The target is a guanylate cyclase domain-containing protein from Actinokineospora: MGGGVELPPYRAILVVDVKDFAGRLGREQAALTGLVPRVLVRALEVCGLGAEWGRASLSVSTGDGWVLGLRSGLLPRLLNPFLPALQEVLSDGVRMRATIHIGPLTGGRSITAGSGMARVQAHRLLDAGPVRALLERSGPGTKVAAVVSERAYVDAVLSGYANDDPGLYVPVPVRVKSFAQTAYLRVPVPTGELLTHGFTTPEPRRGRT

The starting design is a 67-residue minibinder: HIENVFMYLLSYLQRHRSRVLKMSEEEVARVFRRQIKKVEEEVPVTKKEIRRLKRMYLRKVREKKRQ

Folding the sequences together gives this model.
């Protein structure tokens, strides 16, 4: 009764959202909802990970995006080469924010599949100002802006398993409600203000003035 | 500002790593100039900054070839 219970398996977590989904016509929203999984499948195929779509422990539409839970060993591949592949396969006019995270996540066939604090954290990172600002401050050539959790960055980038230069990642504090951590911004093709001013605001607004 | 441009260049290098690491330094320099031209469409880059970026880029390529 008072002892702990078993964690769900650790999973590599990808969450994507389509930029400006809510502002589009209803028929465009329906088309985009259907497009999202096709784009993700295509990006996985470009990476040699096409079979992993059918093996995902969690794969669910959010309407304006998608949540994908993959075996944890794939975490480095979601950073490299998946993020660049996603940038490459997206058509003009369709731009996405992405979160890459790792943590316990339920999967399988139950109605509680896709539960866990790790999923909540992934969505909070995706909704945070820093990653939203990347697409807002970039030109149309920037189709993917990603935020990588601290755990995912440490486990995959600093470890060397992603074979990705740490200089491609920009640390930023993220605060959403009581959630606070350092996260890492990644943009495969930076354009616009990302070239002139970088990935972060040079001077954050003062909250009490 | 030079750091943001270098990140653009580094991201290109990472996306095309296998091809770039097989190039001669002369070929890498030509790739570098092509990418700088794209950057210059959005951001002014001085001649001094371009020379510094080129040195940083070639050094990074050499480092990765030794691995």
């Amino acid at each position: 009764m008072g002892g702990g219970v078993e964690l769900p398996p650790y999973r590599a977590i990808l969450v994507v959202d389509v930029k400006d989904f809510a502002g589009r016509l209803g028929r465009e929203q329906a088309a985009l909802t259907g497009l999202v999984p096709r784009v993700l499948v295509r990006a996985l195929e470009v990476c040699g990970l096409g079979a992993e779509w059918g093996r995902a422990s969690l794969s669910v539409s959010t309407g304006d995006g998608w949540v994908l839970g993959l075996r944890s060993g794939l975490l480095p591949r979601l950073l490299n080469p998946f993020l660049p592949a996603l940038q490459e396969v997206l058509s003009d006019g369709v731009r996405m924010r992405a979160t890459i995270h790792i943590g316990p996540l339920t999967g399988g066939r139950s109605i509680t599949a896709g539960s866990g604090m790790a999923r909540v954290q992934a969505h909070r990172l995706l909704d945070a100002g820093p990653v939203r600002a990347l697409l807002e401050r970039s030109g149309p050539g920037t189709k993917v802006a990603a935020v990588v959790s601290e755990r995912a960055y440490v486990d995959a980038v600093l470890s060397g398993y992603a074979n990705d230069d740490p200089g491609l990642y920009v640390p930023v504090p993220v605060r959403v409600k009581s959630f606070a951590q350092t996260a890492y911004l990644r943009v495969p093709v930076p354009t616009g203000e990302l070239l002139t001013h970088g990935f972060t605001t040079p001077e954050p607004r003062r909250g009490r003035t | 500002h030079i750091e943001n441009v270098f990140m653009y260049l580094l991201s290109y290098l990472q996306r095309h790593r296998s091809r770039v690491l097989k190039m001669s330094e002369e070929e890498v320099a030509r790739v570098f100039r092509r990418q700088i031209k794209k950057v210059e469409e959005e951001v002014p880059v001085t001649k001094k900054e371009i020379r510094r970026l080129k040195r940083m880029y070639l050094r990074k390529v050499r480092e990765k070839k030794r691995q």

The site on the target includes a loop running from Val187 to Gly192, a helical stretch carrying Leu195, and nonpolar side chains such as Leu168, Val170 and Phe199. Its polar part includes Asn80, Asn163, Asp164, Asp165 and Arg186. The binder meets this surface mainly through its first helix, with further contacts from the end of its second helix, the following loop and its third helix.

All structures and binding outcomes here are computed, and none is measured. Each candidate carries one swap and is compared with the parent sequence, meaning the best design so far.

Predicted binding strength for the M7A candidate is far lower than for the parent sequence. Binder Met7, in the first helix, rests against target Val170 and Phe199. With alanine there, the binder cannot be placed reliably on the target. A single methyl group is probably too short to cover this nonpolar patch.

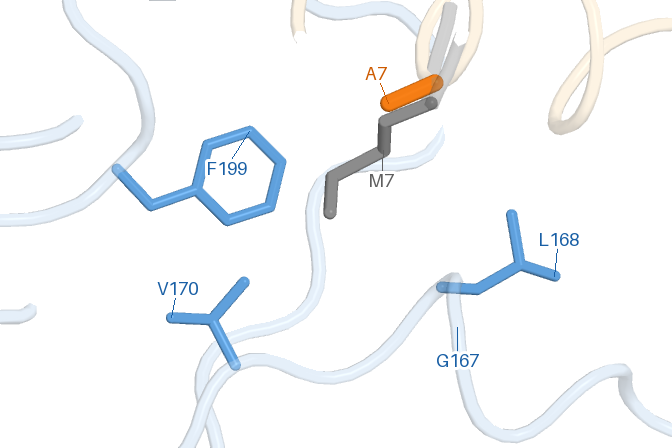
The M7A swap, with the old side chain in gray, the new one in orange, and target Gly167, Leu168, Val170 and Phe199 in blue. These views use one predicted model apiece and draw its polar contacts as dashes; only those that persist from model to model count as bonds in the text.

Per the model, binding after R17N moves neither clearly up nor down. Binder Arg17, in the first helix, only grazes target Asn163, and asparagine finds no lasting partner. Nearby, binder Gln14 trades its hydrogen bond to the Asn163 backbone for bonds to target Asn80 and Arg186, while binder Lys64 loses its salt bridge to target Asp165. These changes may offset one another, and the swap is not kept.

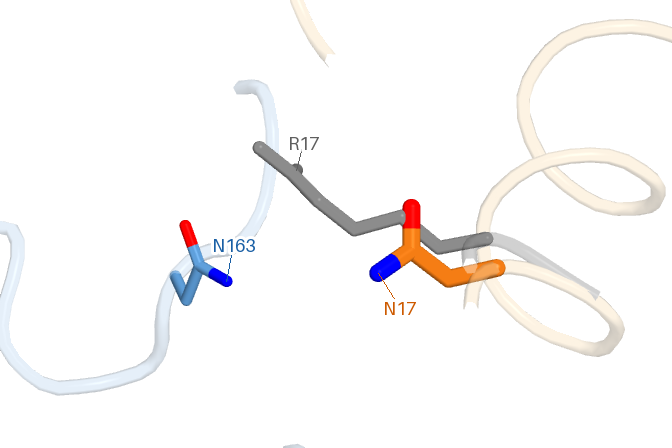
The R17N swap beside target Asn163.

For S11Y, the computed call is much worse. Binder Ser11, in the first helix, hydrogen-bonds to target Arg186 and to the backbone of Pro188. The tyrosine version has no dependable bound arrangement. Tyrosine also has a hydroxyl, but carries it at the end of a large ring, which likely cannot fit where serine does.

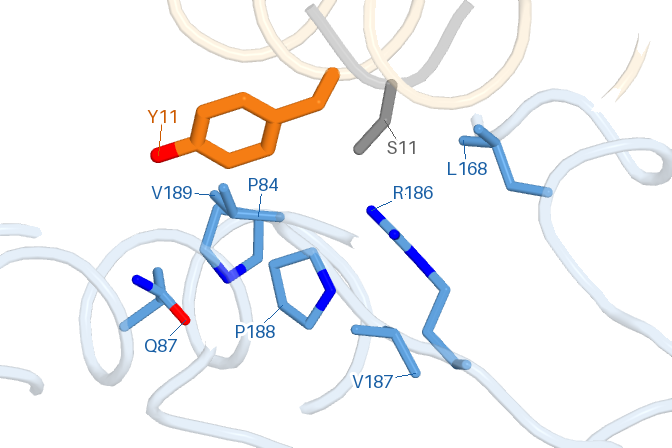
The S11Y swap among target residues including Pro84, Leu168, Arg186 and Pro188.

Next is the binder carrying E42D, which is predicted to outperform the parent sequence in binding the target. Binder Glu42, at the end of the second helix, lies against target Thr191 and Leu195 and hydrogen-bonds to the Gly192 backbone. Aspartate keeps that bond and the Leu195 contact, and also sits against Gly192 itself. Being one methylene shorter, it may hold the same carboxylate in place with less flexibility. Asp42 is carried forward.

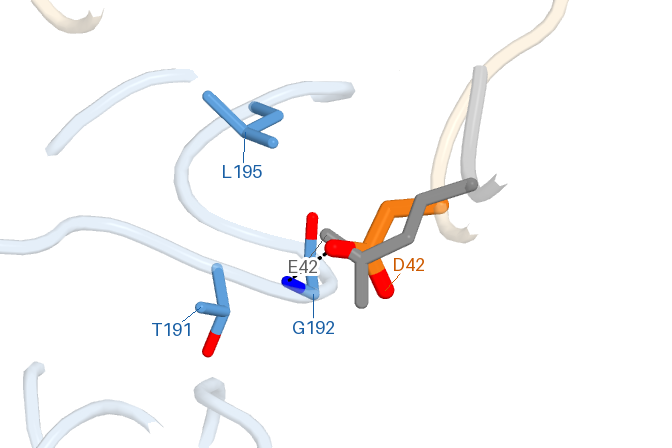
The E42D swap with target Thr191, Gly192 and Leu195.

A note on M7L: it improves predicted affinity for the target. Where methionine reaches both target Val170 and Phe199, binder Leu7 contacts only Phe199, so added contacts do not explain the gain. Perhaps leucine supplies the nonpolar bulk that alanine lacks while being less flexible than methionine. Leu7 joins Asp42 in the parent sequence.

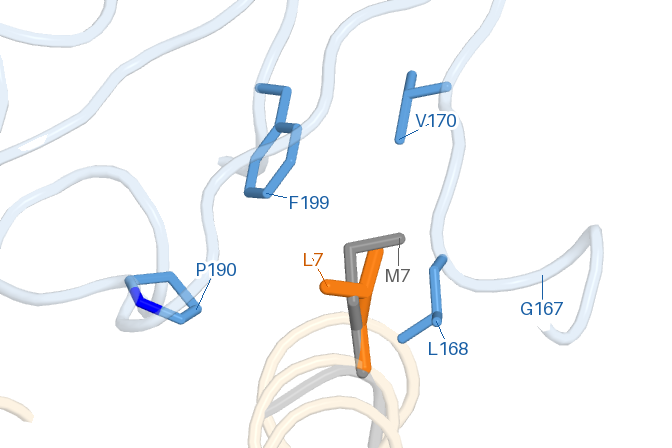
The M7L swap with target residues including Val170, Pro190 and Phe199.

The modelled binding verdict on R17Y is greatly worsened. The light touch of binder Arg17 on target Asn163 disappears, and tyrosine makes no stable contact. Binder Gln14 switches a hydrogen bond from the target's Asn163 backbone to Asn80, and binder Lys64 loses its salt bridge. Similar shifts accompany the harmless R17N, so the contacts leave this drop unexplained.

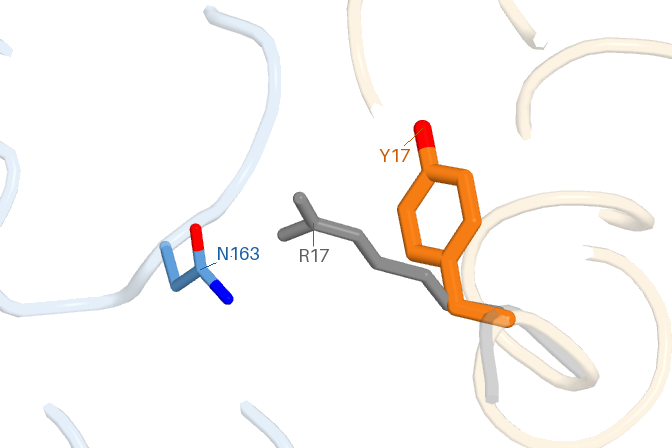
The R17Y swap beside target Asn163.

Binding strength for the V39F candidate is expected to be far lower than for the parent sequence. Binder Val39, in the second helix, only brushes target Leu195, yet with phenylalanine the model finds no convincing placement. The ring may crowd the interface or disturb the binder's own helices. A light contact need not mean there is room to spare.

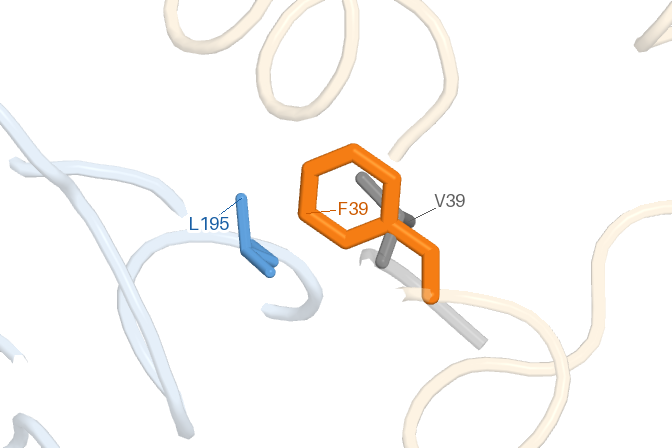
The V39F swap beside target Leu195.

Per the model, binding after S11M moves sharply downward. Methionine cannot reproduce the hydrogen bonds from binder Ser11 to target Arg186 and Pro188, and no reliable complex emerges. A flexible chain fares as poorly as an aromatic ring, which suggests that this position needs a small size, a well-placed hydroxyl, or both.

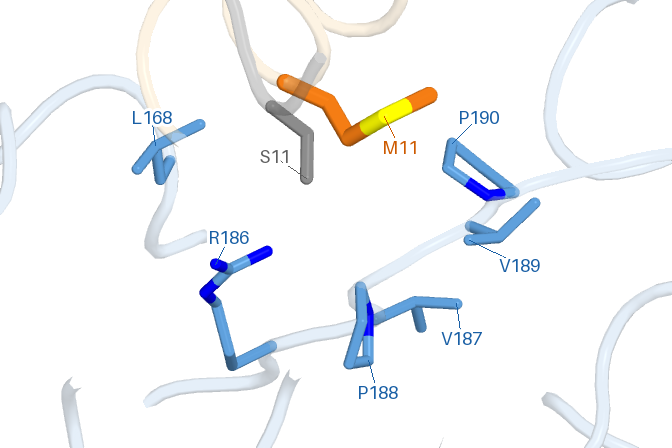
The S11M swap with target Leu168 and the stretch from Arg186 to Pro190.

For L10S, the computed call is no real difference. Binder Leu10, in the first helix, lies against target Asp165, Gly167 and Leu168, whereas serine just skims Asp165 and Leu168. The bond from binder Gln14 to target Asp164 also goes, as does the salt bridge of binder Lys64. Leucine's packing here apparently contributes little, though the parent sequence retains it.

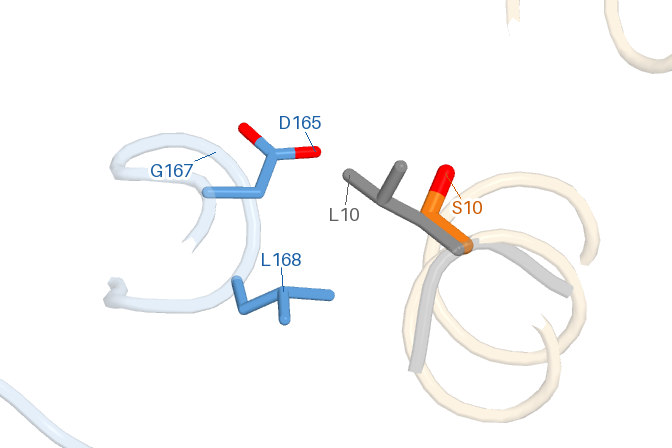
The L10S swap with target Asp165, Gly167 and Leu168.

Now take the binder carrying D42L, which is predicted to underperform the parent sequence by a wide margin. Leucine still meets target Leu195, but gives up the contacts with Thr191 and Gly192, including the backbone hydrogen bond. In the first helix, binder Asn4 loses its bond to the target's Leu195 backbone, and binder Ser11 loses its bonds to Arg186 and Pro188. The carboxylate at position 42 may therefore help seat the whole binder.

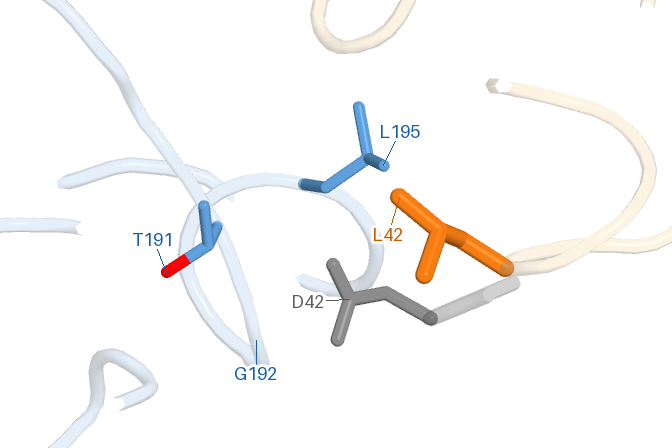
The D42L swap with target Thr191, Gly192 and Leu195.

A note on Y8W: it greatly weakens predicted affinity. Binder Tyr8, in the first helix, lies against target Pro190 and Leu195, and so does tryptophan. However, target Pro188 loses its backbone hydrogen bond with binder Ser11 and its packing with binder Arg15. The larger ring plausibly nudges the helix away from the target loop, keeping its own contacts at its neighbors' expense.

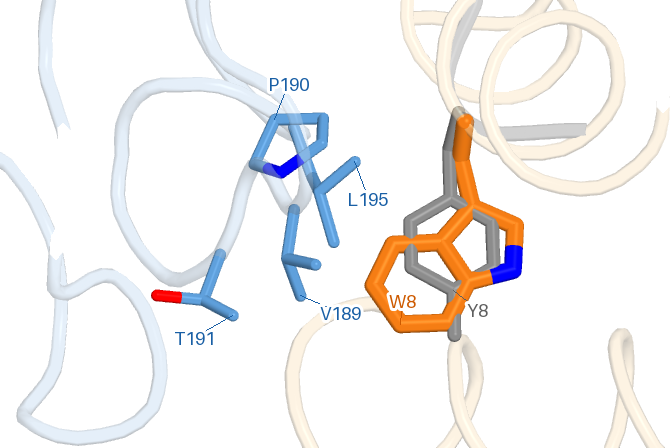
The Y8W swap with target Val189, Pro190, Thr191 and Leu195.

The modelled binding verdict on K64T is improved. Binder Lys64, in the third helix, forms a salt bridge with target Asp165, while threonine has no persistent target partner. Binder Gln14 leaves the target's Asn163 backbone, settles against Asn80, and hydrogen-bonds to Asn80 and Arg186. Binder Leu10 draws away from target Asp165 and Leu168. The new seating of Gln14 may account for the benefit, although R17N produces similar bonds without a gain. Thr64 is carried forward with Leu7 and Asp42.

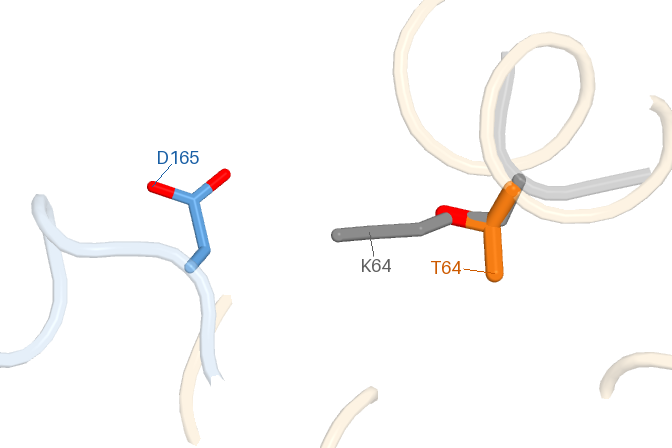
The K64T swap beside target Asp165.

Predicted binding strength for the D42E candidate is lower than for the parent sequence. Glutamate keeps the hydrogen bond to the target's Gly192 backbone and the contacts with Thr191 and Leu195, but no longer nestles against Gly192. Binder Gln14 also loses its packing with target Asn80. This reversal supports the idea that the shorter acid fits the loop more closely.

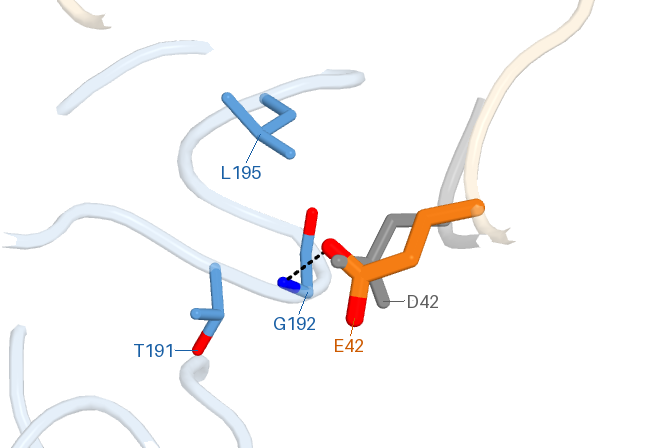
The D42E swap with target Thr191, Gly192 and Leu195.

Per the model, binding after R17Y, now tried alongside Thr64, moves steeply downward. Tyrosine again finds no regular partner in place of arginine's slight contact with target Asn163. Binder Leu10 regains target Asp165 and Leu168, while binder Gln14 stops packing against target Asn80. These modest shifts do not explain so large a penalty, but it recurs in both backgrounds.

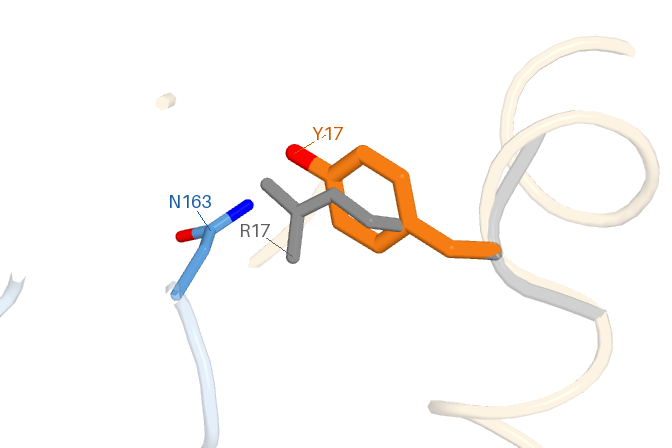
The R17Y swap in the Thr64 binder, beside target Asn163.

For D42G, the computed call is much worse. Glycine loses aspartate's contacts with target Thr191, Gly192 and Leu195, and only grazes Thr196. Binder Val43 now meets Leu195, but binder Asn4 loses its hydrogen bond there, and binder Gln14 and Arg15 lose packing with target Asn80 and Pro188, respectively. As with leucine, removing the carboxylate seems to loosen distant parts of the interface. Asp42 stays.

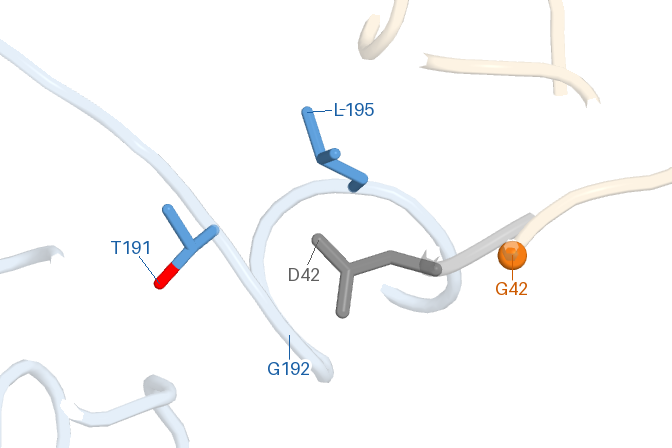
The D42G swap with target Thr191, Gly192 and Leu195.

The best design overall carries M7L, E42D and K64T. Its interface is modelled with confidence, and it is predicted to bind far better than the start: HIENVFLYLLSYLQRHRSRVLKMSEEEVARVFRRQIKKVEEDVPVTKKEIRRLKRMYLRKVRETKRQ

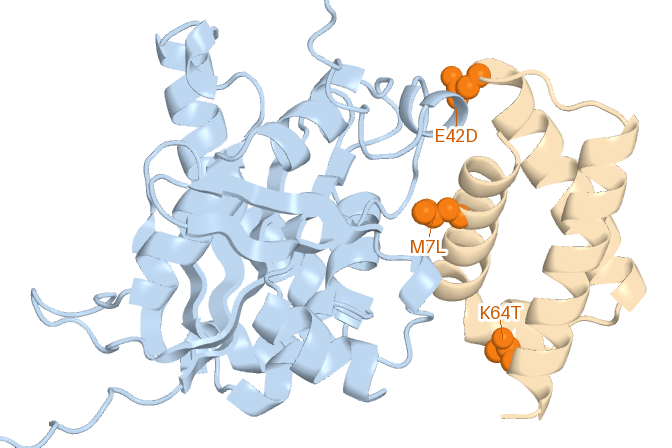
The final complex, with the target in pale blue, the binder in pale orange, and binder Leu7, Asp42 and Thr64 as orange spheres.

The predictions favor a binder whose first helix lies close against the target from Arg186 to Phe199. Binder position 7 needs a sizeable nonpolar side chain facing target Phe199, with leucine preferred to methionine. Position 8 favors tyrosine against target Pro190 and Leu195, and position 11 favors serine, bonded to target Arg186 and the Pro188 backbone. On the second helix, position 42 favors a short acid that bonds to the target's Gly192 backbone. Binder Asn4, Gln14, Arg15 and Lys60 add polar contacts, though no swap tests them.

There is more freedom at binder position 10, which tolerates serine, and at 64, where threonine is preferred despite the lost salt bridge. The predictions argue against alanine at 7, tryptophan at 8, bulky residues at 11, phenylalanine at 39 and loss of the acid at 42. They also disfavor tyrosine at 17, even though that position hardly reaches the target.